A nanobody against a Littorina saxatilis homing endonuclease

The surface this nanobody covers is mostly helical, with nonpolar side chains set among polar ones and short loops at its edges. It belongs to a LAGLIDADG homing endonuclease from Littorina saxatilis, and the sequence may be just one domain of that protein.

Target: MFSKFHIGDTPVCHCGIADMTMEHLLQHCPIHQKLRAETWSADTPVQEKIFGTLQSLRCTADFIRSSGVPV

Starting nanobody: QVQLQESGGGLVQPGGSLTLSCAASGYTDDDYYIGWFRQAPGKENEGVAAISARTGEPTYADSVKGRFTISRDNAKDTVYLRMNSLKPEDTAIYYCASVIIDYRTRELYPYWGQGTQVTVSS

Structure prediction before any mutation:
């Protein structure tokens, strides 16, 4: 359960290499590498994924819903 | 609960300057993005500028690059958009917007302010 850490702390990602953050999920986490590559070009920065257009935001929401995080 | 409140809109002449503010509250950590979208009459919403609360890294739409500056005051939880060299094409309702993710439920949550009108006219 992610909410069992200190207030203001970001939980460690189940991938084991970093904290779970938007940047980690959208750019780096190896668990989600295939879905990221299917969704965006390799060079797409986080800011374009969430602040480009409303369509970009919808695309990112779909990525997040479709991603499977091992629990 | 995340809450966003914009201020600073108004009427300005072409070439003028204006600074928008967004008072933001209700975050539990720094893992969020905050910035501005705008909507001109008859046009789709477009992202204008955004900043990461975690890293402070800004980004800008090509149409505003070099004219607008986004900044964040961590002590006040306030985000500013300084708009210089304003053009009639910048006329729009400007919305403060923020994005967080609930990793447990896999939901992206956008939050929007009420909007502030910027009008650039002779």
């Amino acid at each position: 359960m992610f909410s069992k850490f200190h207030i203001g702390d970001t939980p460690v990602c189940h991938c084991g290499i970093a904290d779970m953050t938007m940047e980690h999920l959208l750019q780096h986490c190896p668990i989600h590498q295939k879905l990221r590559a299917e969704t965006w070009s390799a060079d797409t920065p986080v800011q374009e994924k969430i602040f480009g257009t409303l369509q970009s935001l919808r695309c990112t929401a779909d990525f997040i819903r479709s991603s499977g995080v091992p629990v | 609960q995340v809450q966003l409140q914009e201020s600073g809109g108004g009427l300005v002449q072409p070439g003028g300057s204006l600074t928008l503010s967004c008072a933001a509250s209700g975050y539990t950590d720094d893992d969020y993005y905050i910035g501005w979208f705008r909507q001109a009459p008859g046009k789709e919403n477009e992202g204008v500028a955004a900043i990461s609360a975690r890293t402070g890294e800004p980004t800008y739409a090509d149409s505003v690059k070099g004219r607008f500056t986004i900044s964040r005051d961590n002590a006040k939880d306030t985000v500013y958009l300084r708009m210089n060299s304003l053009k009639p094409e910048d006329t729009a309702i400007y919305y403060c917007a923020s994005v967080i993710i609930d990793y447990r439920t896999r939901e992206l949550y956008p939050y929007w302010g009420q909007g502030t009108q910027v009008t650039v006219s002779s």

Every structure and binding effect described here is predicted by computation, not measured. Residues are numbered sequentially along each chain, without an antibody numbering scheme. All swaps are in the binder, and target residues are identified as such. Each mutant is built on and compared with the reference, the best design so far, and its swaps are kept only if it improves on it.

1. What comes of Asp31→Ser in CDR1 with Thr59→Tyr in CDR2? The pair is predicted to be harmful. Asp31 rests on target Thr21 and hydrogen-bonds to the backbone of target Met22, whereas serine only grazes that region. Binder Tyr103 also loses its bond to the target Thr21 backbone. Tyr59 keeps the contact with target Gln47 and adds Glu48, which apparently does not make up for the missing bonds.

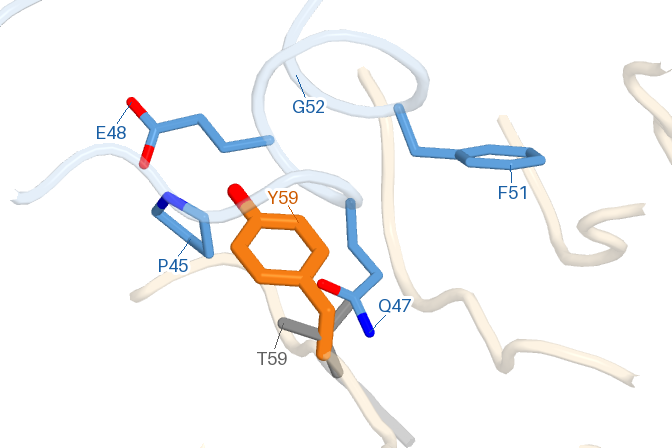
Thr59→Tyr beside target Gln47, Glu48 and Phe51, with the old side chain gray, the new one orange and target residues blue, as in all the close-ups. Each close-up shows one of several predicted models, with close polar atoms joined by dashes; the discussion ignores those that don't recur across predictions.

2. How do Asp29→Asn in CDR1 and Val99→Pro in CDR3 fare? They are predicted to be harmless, with no real gain, so the reference stays. Position 29 goes from no steady contact to brushing target Gly8, Asp9 and Thr10. Valine touches target Met22, while proline sits against target Ile50, Phe51 and Leu57, plausibly an even trade of nonpolar contacts.

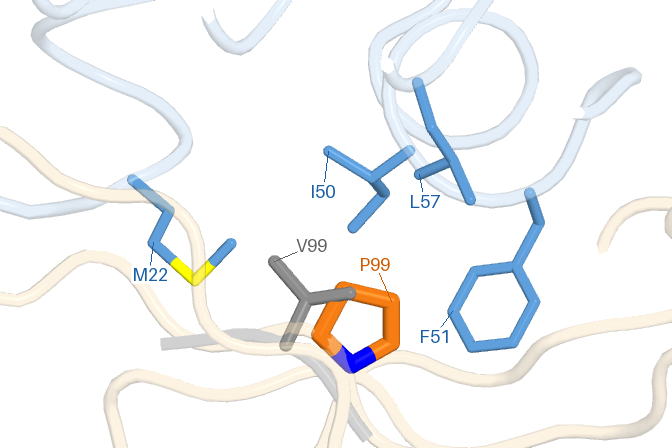
Val99→Pro among target Met22, Ile50, Phe51 and Leu57.

3. What happens with Asp29→Pro and Asp31→Asn, both in CDR1? The result is a large predicted loss. The mutant cannot be placed reliably on the target, so its contacts are unknown. Proline may constrain the loop, and asparagine removes the charge that faces the backbone of target Met22, but these effects cannot be separated.

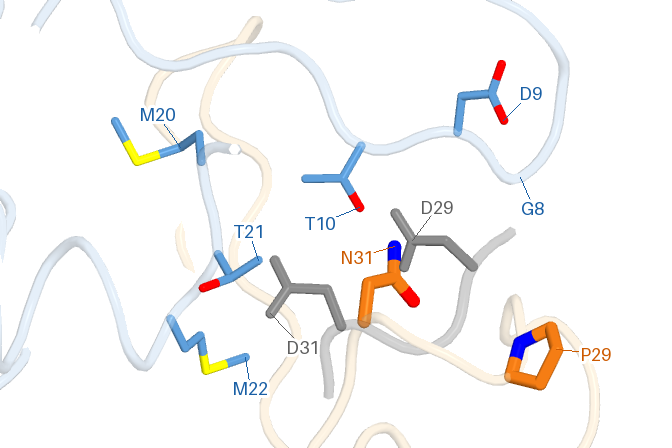
Asp29→Pro and Asp31→Asn, laid onto the reference pose near target Thr10, Thr21 and Met22.

4. What do Tyr103→Phe and Arg106→Tyr do in CDR3? They bring a predicted gain, and this mutant becomes the reference. Phe103 gives up tyrosine's hydrogen bonds to the target backbone but still lies on target Met20, Thr21 and Leu25, and now on Met22. Tyr106 keeps arginine's contacts with target Ile64 and Gly68 and exchanges Val69 for Leu25 and Ser67. Binder Asp31 also settles against target Met22. The rings may together cover this largely nonpolar patch better, though neither can be credited alone.

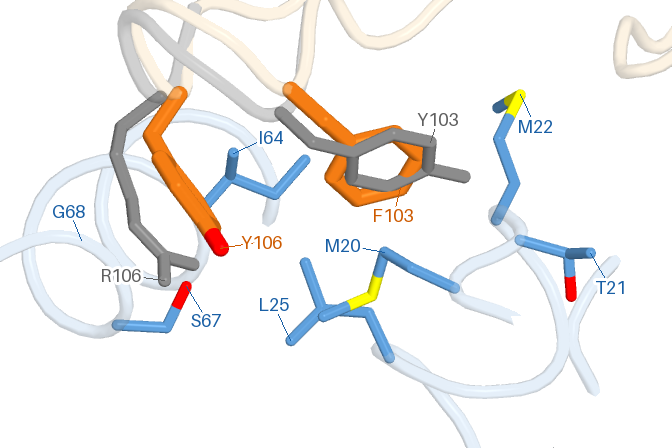
Tyr103→Phe and Arg106→Tyr with target Met20, Met22, Leu25, Ile64 and Gly68.

5. What is the effect of Ala97→Arg and Leu108→Asn in CDR3? This pair is predicted to be very harmful. Alanine scarcely reaches target Phe51, while arginine presses on Phe51 and Leu57 and bonds to the Ile50 backbone. Leu108 spans target Leu57, Thr60, Ala61 and Ile64, but asparagine keeps only the last two. The backbone bond between binder Gly47 and target Gly52 also disappears. Polar groups are probably costly to bury on this greasy surface.

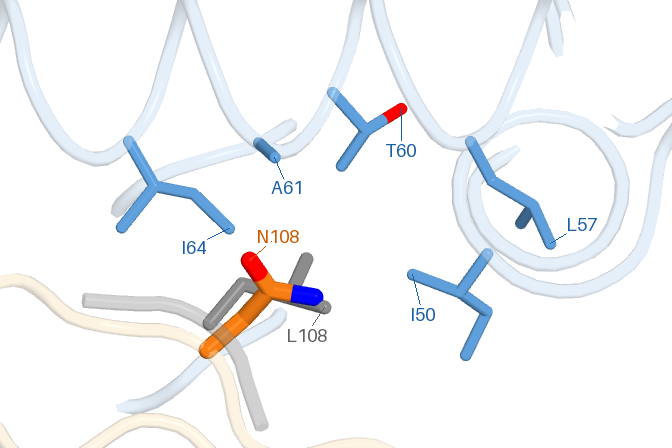
Leu108→Asn beside target Leu57, Thr60, Ala61 and Ile64.

6. How does Asp31→Asn fare alongside Ala50→Leu in CDR2? A large predicted loss follows, despite some new contacts. Asn31 bonds to the backbone of target Met20 as well as Met22, Leu50 adds target Gln47 to alanine's contact with Phe51, and binder Arg54 gains a salt bridge to target Asp19. However, the framework's Phe37, Asn45 and Gly47 lose contact with target Thr53, Leu54 and Gly52, respectively. The bulkier leucine may be levering that side away.

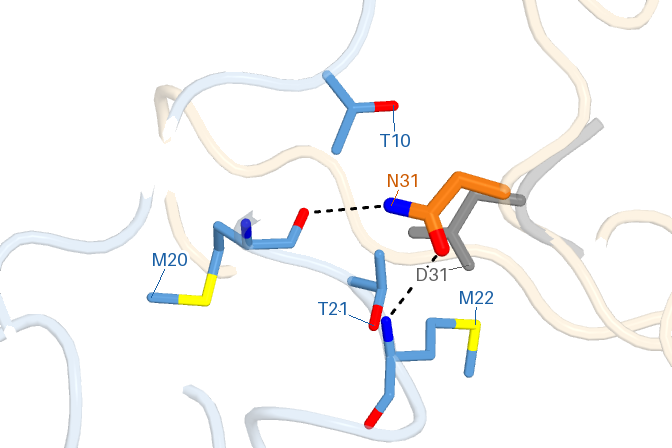
Asp31→Asn near target Met20, Thr21 and Met22.

7. What follows from Asp29→Glu in CDR1 and Thr59→Asp in CDR2? They are predicted to be strongly harmful, and no trustworthy complex emerges. In the reference, Asp29 has no lasting contact and Thr59 lies against target Gln47. A new negative charge there might be unwelcome, with target Glu48 nearby, but that is conjecture.

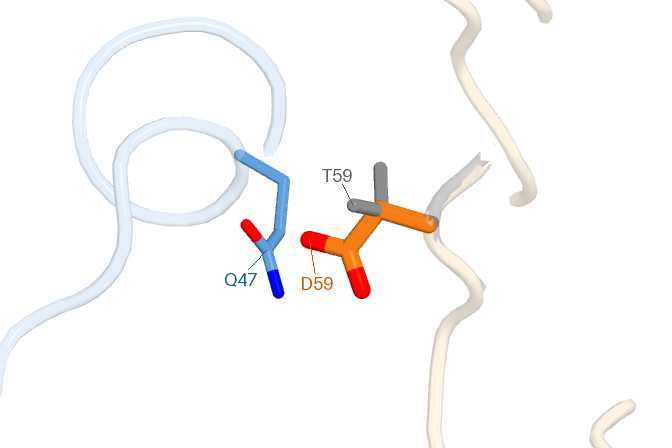
Thr59→Asp laid onto the reference pose beside target Gln47.

8. What about Tyr33→Phe in CDR1 with Tyr106→Arg in CDR3? The outcome is a predicted loss. Phe33 touches the same target residues as tyrosine: Met22, Val46, Ile50 and Phe51. Arg106 gains a bond to the backbone of target Val69 but leaves Leu25 and Ser67. The visible change is at 106, suggesting that the ring's coverage is worth more than that bond, although the missing hydroxyl at 33 may also matter.

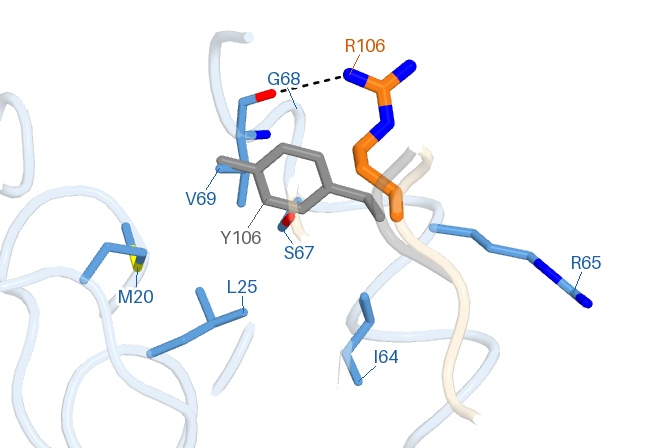
Tyr106→Arg with target Leu25, Ile64, Ser67, Gly68 and Val69.

9. How do Ile34→Tyr in CDR1 and Tyr106→Gln in CDR3 turn out? Together they give a large predicted loss. Either residue at 34 only skims target Phe51. Gln106 bonds to the backbone of target Gly68 and Val69 but abandons Leu25, Ile64 and Ser67. Again, hydrogen bonds seem a poor substitute for the ring. Position 34 typically points into a nanobody's core, so tyrosine could also strain the fold.

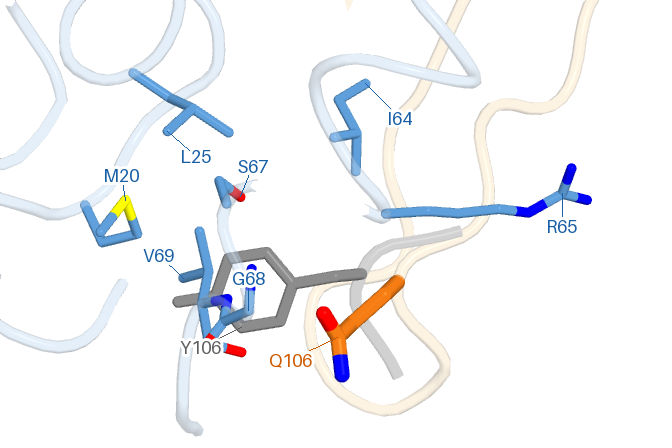
Tyr106→Gln with target Leu25, Ile64, Gly68 and Val69.

10. What results from Arg54→Ser in CDR2 and Phe103→Gly in CDR3? The swaps are predicted to be very harmful, leaving the binder's position uncertain. In the reference, both side chains touch target Thr21, and Phe103 also covers target Met20, Met22 and Leu25. Shrinking both would presumably uncover this patch, and glycine may loosen the loop.

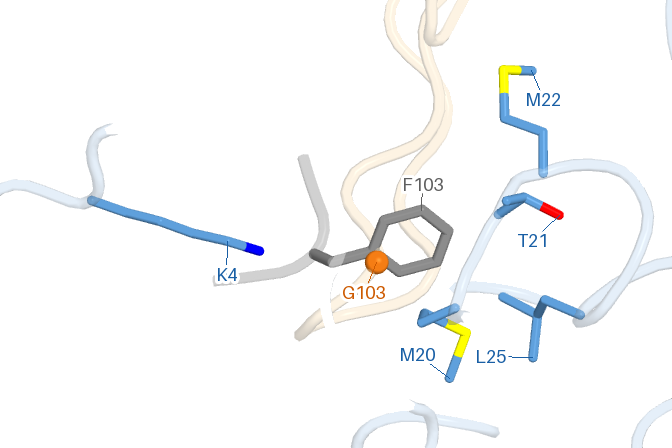
Phe103→Gly laid onto the reference pose near target Met20, Thr21, Met22 and Leu25.

11. What do Asp31→Trp in CDR1 and Tyr106→Asp in CDR3 bring? They bring a large predicted loss, with no dependable binding arrangement. Tryptophan cannot accept a hydrogen bond from the target Met22 backbone as aspartate can. Asp106 would put a charge where the ring lies on target Leu25 and Ile64. Either change could be responsible.

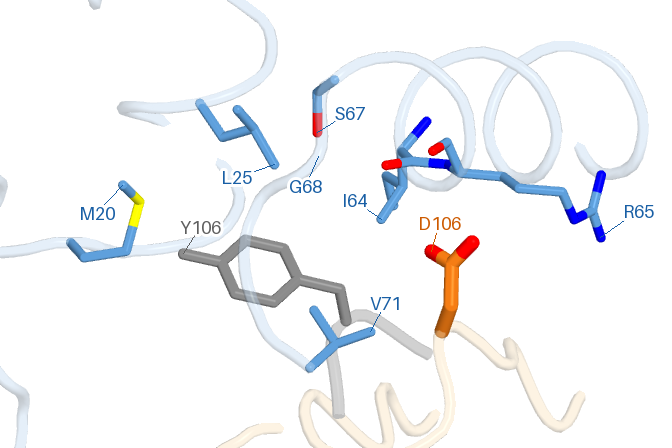
Tyr106→Asp near target Leu25, Ile64, Ser67 and Gly68.

12. How does the binder respond to Asp31→Tyr in CDR1 and Val99→Ile in CDR3? This mutant shows a large predicted loss and cannot be positioned with confidence. In the current reference, Val99 touches target Met22, Ile50, Phe51 and Leu57, and isoleucine preserves its nonpolar character. The more drastic change, and the likelier cause, is a bulky ring replacing the aspartate bonded to target Met22.

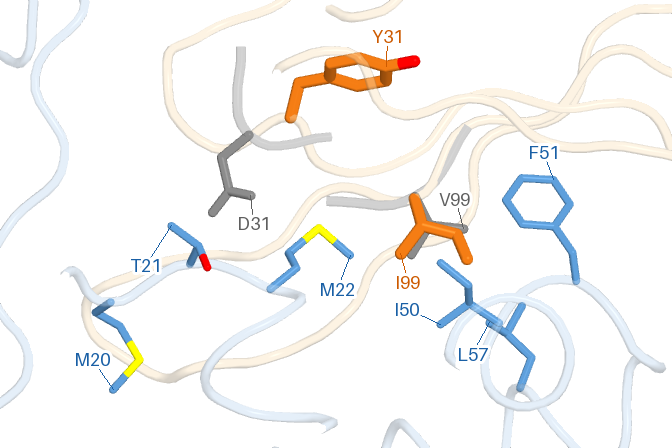
Asp31→Tyr and Val99→Ile, laid onto the reference pose by target Thr21, Met22, Ile50 and Phe51.

13. What happens when Tyr33→Phe in CDR1 accompanies Phe103→His in CDR3? The combination is predicted to be severely harmful, and its contacts cannot be read reliably. Phe33 preserves tyrosine's packing in mutant 8, so suspicion falls more on histidine. Its smaller, more polar ring may suit target Met20, Met22 and Leu25 poorly.

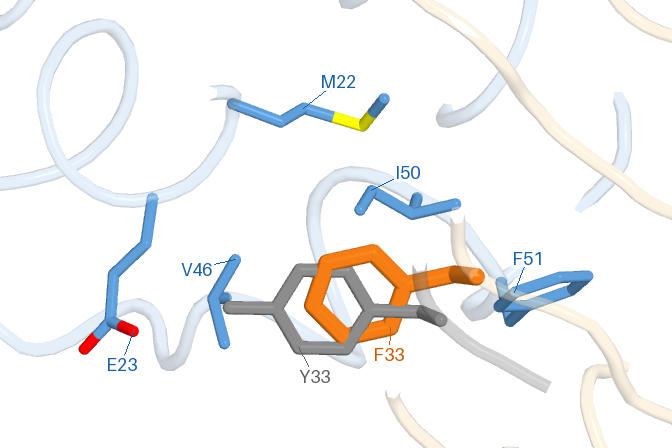
Tyr33→Phe beside target Met22, Val46, Ile50 and Phe51.

14. What is the outcome of Thr105→Arg and Tyr106→Arg in CDR3? It is a predicted loss. Position 105 makes no steady contact before or after. Arg106 bonds to the target Val69 backbone and retains Gly68, but loses Leu25, Ile64 and Ser67. The resemblance to mutant 8, which has a different partner swap, strengthens the inference that tyrosine suits 106 better.

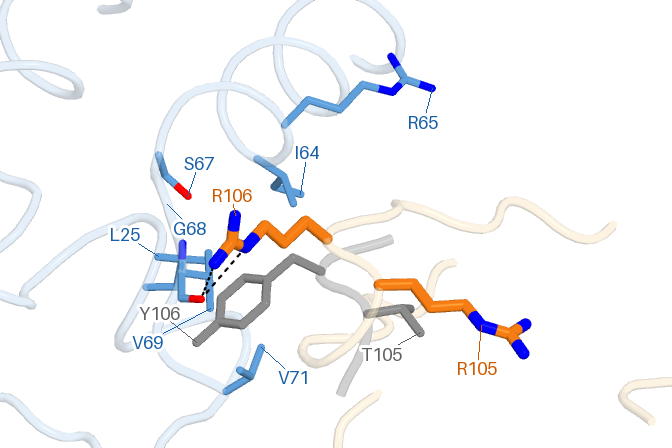
Thr105→Arg and Tyr106→Arg near target Leu25, Ile64, Gly68 and Val69.

15. How do Val99→Ile and Phe103→Leu fare in CDR3? They are predicted to be harmless but no better, and are not kept. Both positions lose target Met22, yet Ile99 holds target Ile50, Phe51 and Leu57, and Leu103 holds target Met20, Thr21 and Leu25. Elsewhere, binder Arg54 forms a salt bridge with target Asp19, and binder Leu108 slips off target Ile64. A sizeable nonpolar side chain seems sufficient at 103. The tolerance of Ile99 also points to Tyr31 as the trouble in mutant 12.

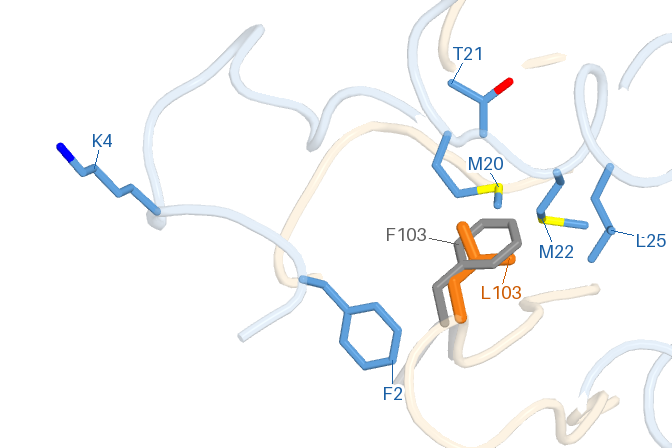
Phe103→Leu with target Met20, Thr21, Met22 and Leu25.

16. What comes of Ile34→Phe in CDR1 and Arg54→Asn in CDR2? The predicted loss is large. Position 34 remains at the fringe of target Phe51, while Asn54 hardly reaches target Thr21, on which arginine rests. These modest changes do not explain so large an effect. As in mutant 9, a ring at 34 may disturb the binder's core.

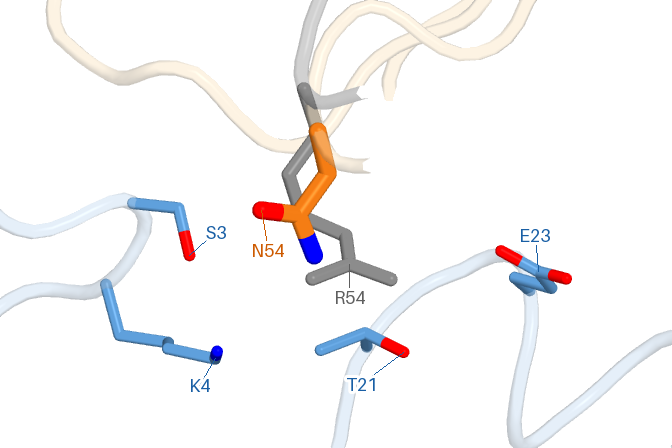
Arg54→Asn near target Thr21 and Glu23.

17. What do Phe103→Glu and Leu108→Ile do in CDR3? They are predicted to be highly harmful, and no convincing complex forms in the model. Glutamate would bring a charge to the nonpolar patch around target Met20 and Leu25. Isoleucine stays hydrophobic but branches closer to the backbone, which might alter leucine's fit against target Ala61 and Ile64.

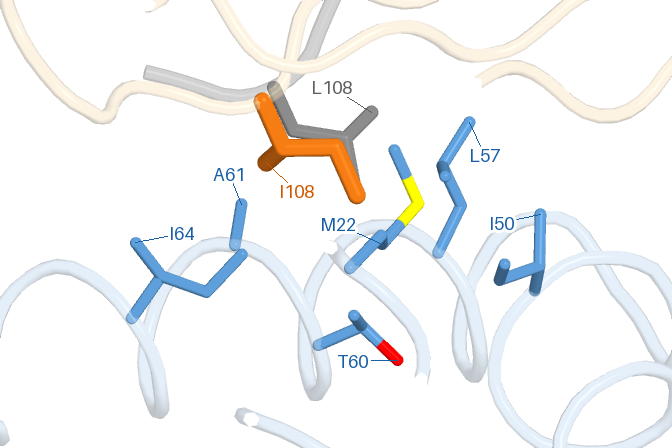
Leu108→Ile among target Leu57, Thr60, Ala61 and Ile64.

18. What follows from Tyr33→His and Gly35→Ala in CDR1? A large predicted loss follows, with the binder's placement unresolved. Histidine may fill the space among target Met22, Val46, Ile50 and Phe51 less well than tyrosine. Gly35 only just meets target Phe51, and an added methyl could crowd that spot. Both explanations remain tentative.

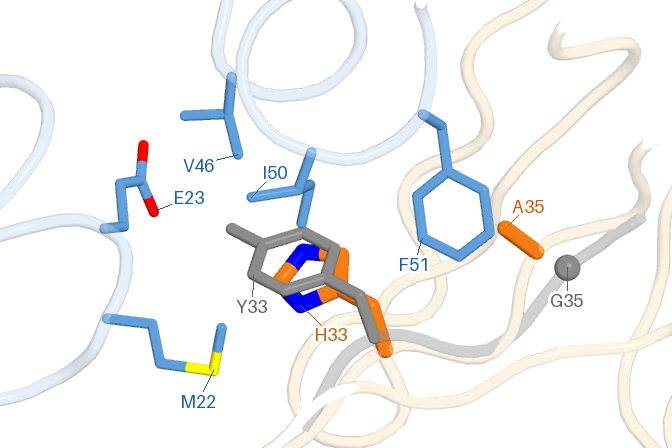
Tyr33→His and Gly35→Ala, laid onto the reference pose by target Met22, Val46, Ile50 and Phe51.

19. How do Thr59→Ser in CDR2 and Pro110→Val in CDR3 turn out? The pair is predicted to be helpful and becomes the reference. Ser59 still meets target Gln47, and Val110 touches target Leu57 as proline does. Binder Leu108 actually loses target Leu57 and Thr60, and binder Phe37 loses target Thr53, so the contacts do not explain the gain. Removing proline may let the loop settle more comfortably, but neither swap is tested alone.

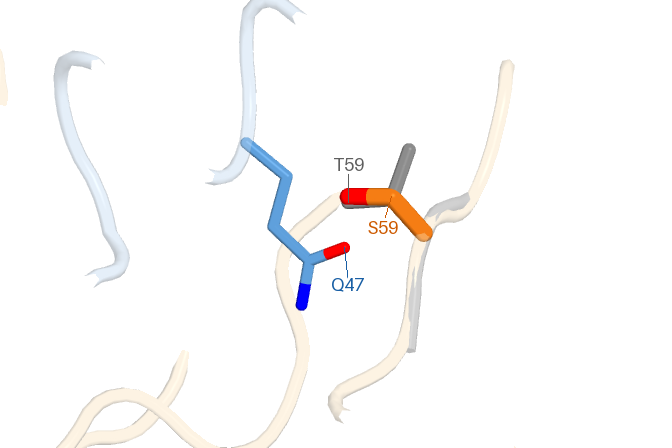
Thr59→Ser beside target Gln47.

Mutant 19 is the best design overall, carrying Thr59→Ser, Tyr103→Phe, Arg106→Tyr and Pro110→Val. It shows a large predicted gain over the start, although its modelled interface is only moderately certain.

Final nanobody: QVQLQESGGGLVQPGGSLTLSCAASGYTDDDYYIGWFRQAPGKENEGVAAISARTGEPSYADSVKGRFTISRDNAKDTVYLRMNSLKPEDTAIYYCASVIIDFRTYELYVYWGQGTQVTVSS

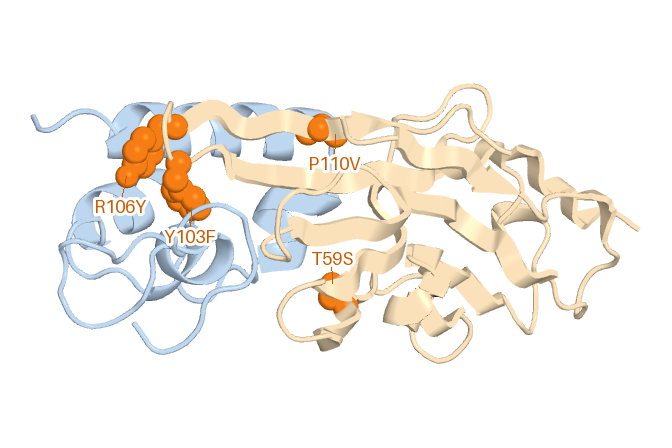
The whole final complex, with the target pale blue, the binder pale orange and the side chains that differ from the start as orange spheres.

The predictions favor a binder that covers this target's nonpolar patches with well-fitting side chains. That means an aromatic ring at 33 against target Met22, Val46 and Ile50, phenylalanine or leucine at 103 over target Met20 and Leu25, and tyrosine at 106 along target Ile64, Ser67 and Gly68. Compact nonpolar residues at 99 and 110, with Ile101 and Leu108, cover the surface from target Ile50 to Ile64. Small residues appear to suit 50 and 59, beside target Phe51 and Gln47.

The favored design also keeps Asp31 bonded to the target Met22 backbone, Arg54 on target Thr21, Glu107 paired with target Arg65, and framework contacts from target Phe51 to Leu54. Its Glu57 lies near target Glu23, an untested meeting of like charges.

The predictions discourage replacing Asp31, shortening Arg54, putting rings at 34, using glycine, histidine or glutamate at 103, and trading the packing at 106 or 108 for small polar or charged side chains, even when new hydrogen bonds appear. Because every mutant combines two swaps, these preferences for individual positions remain inferences.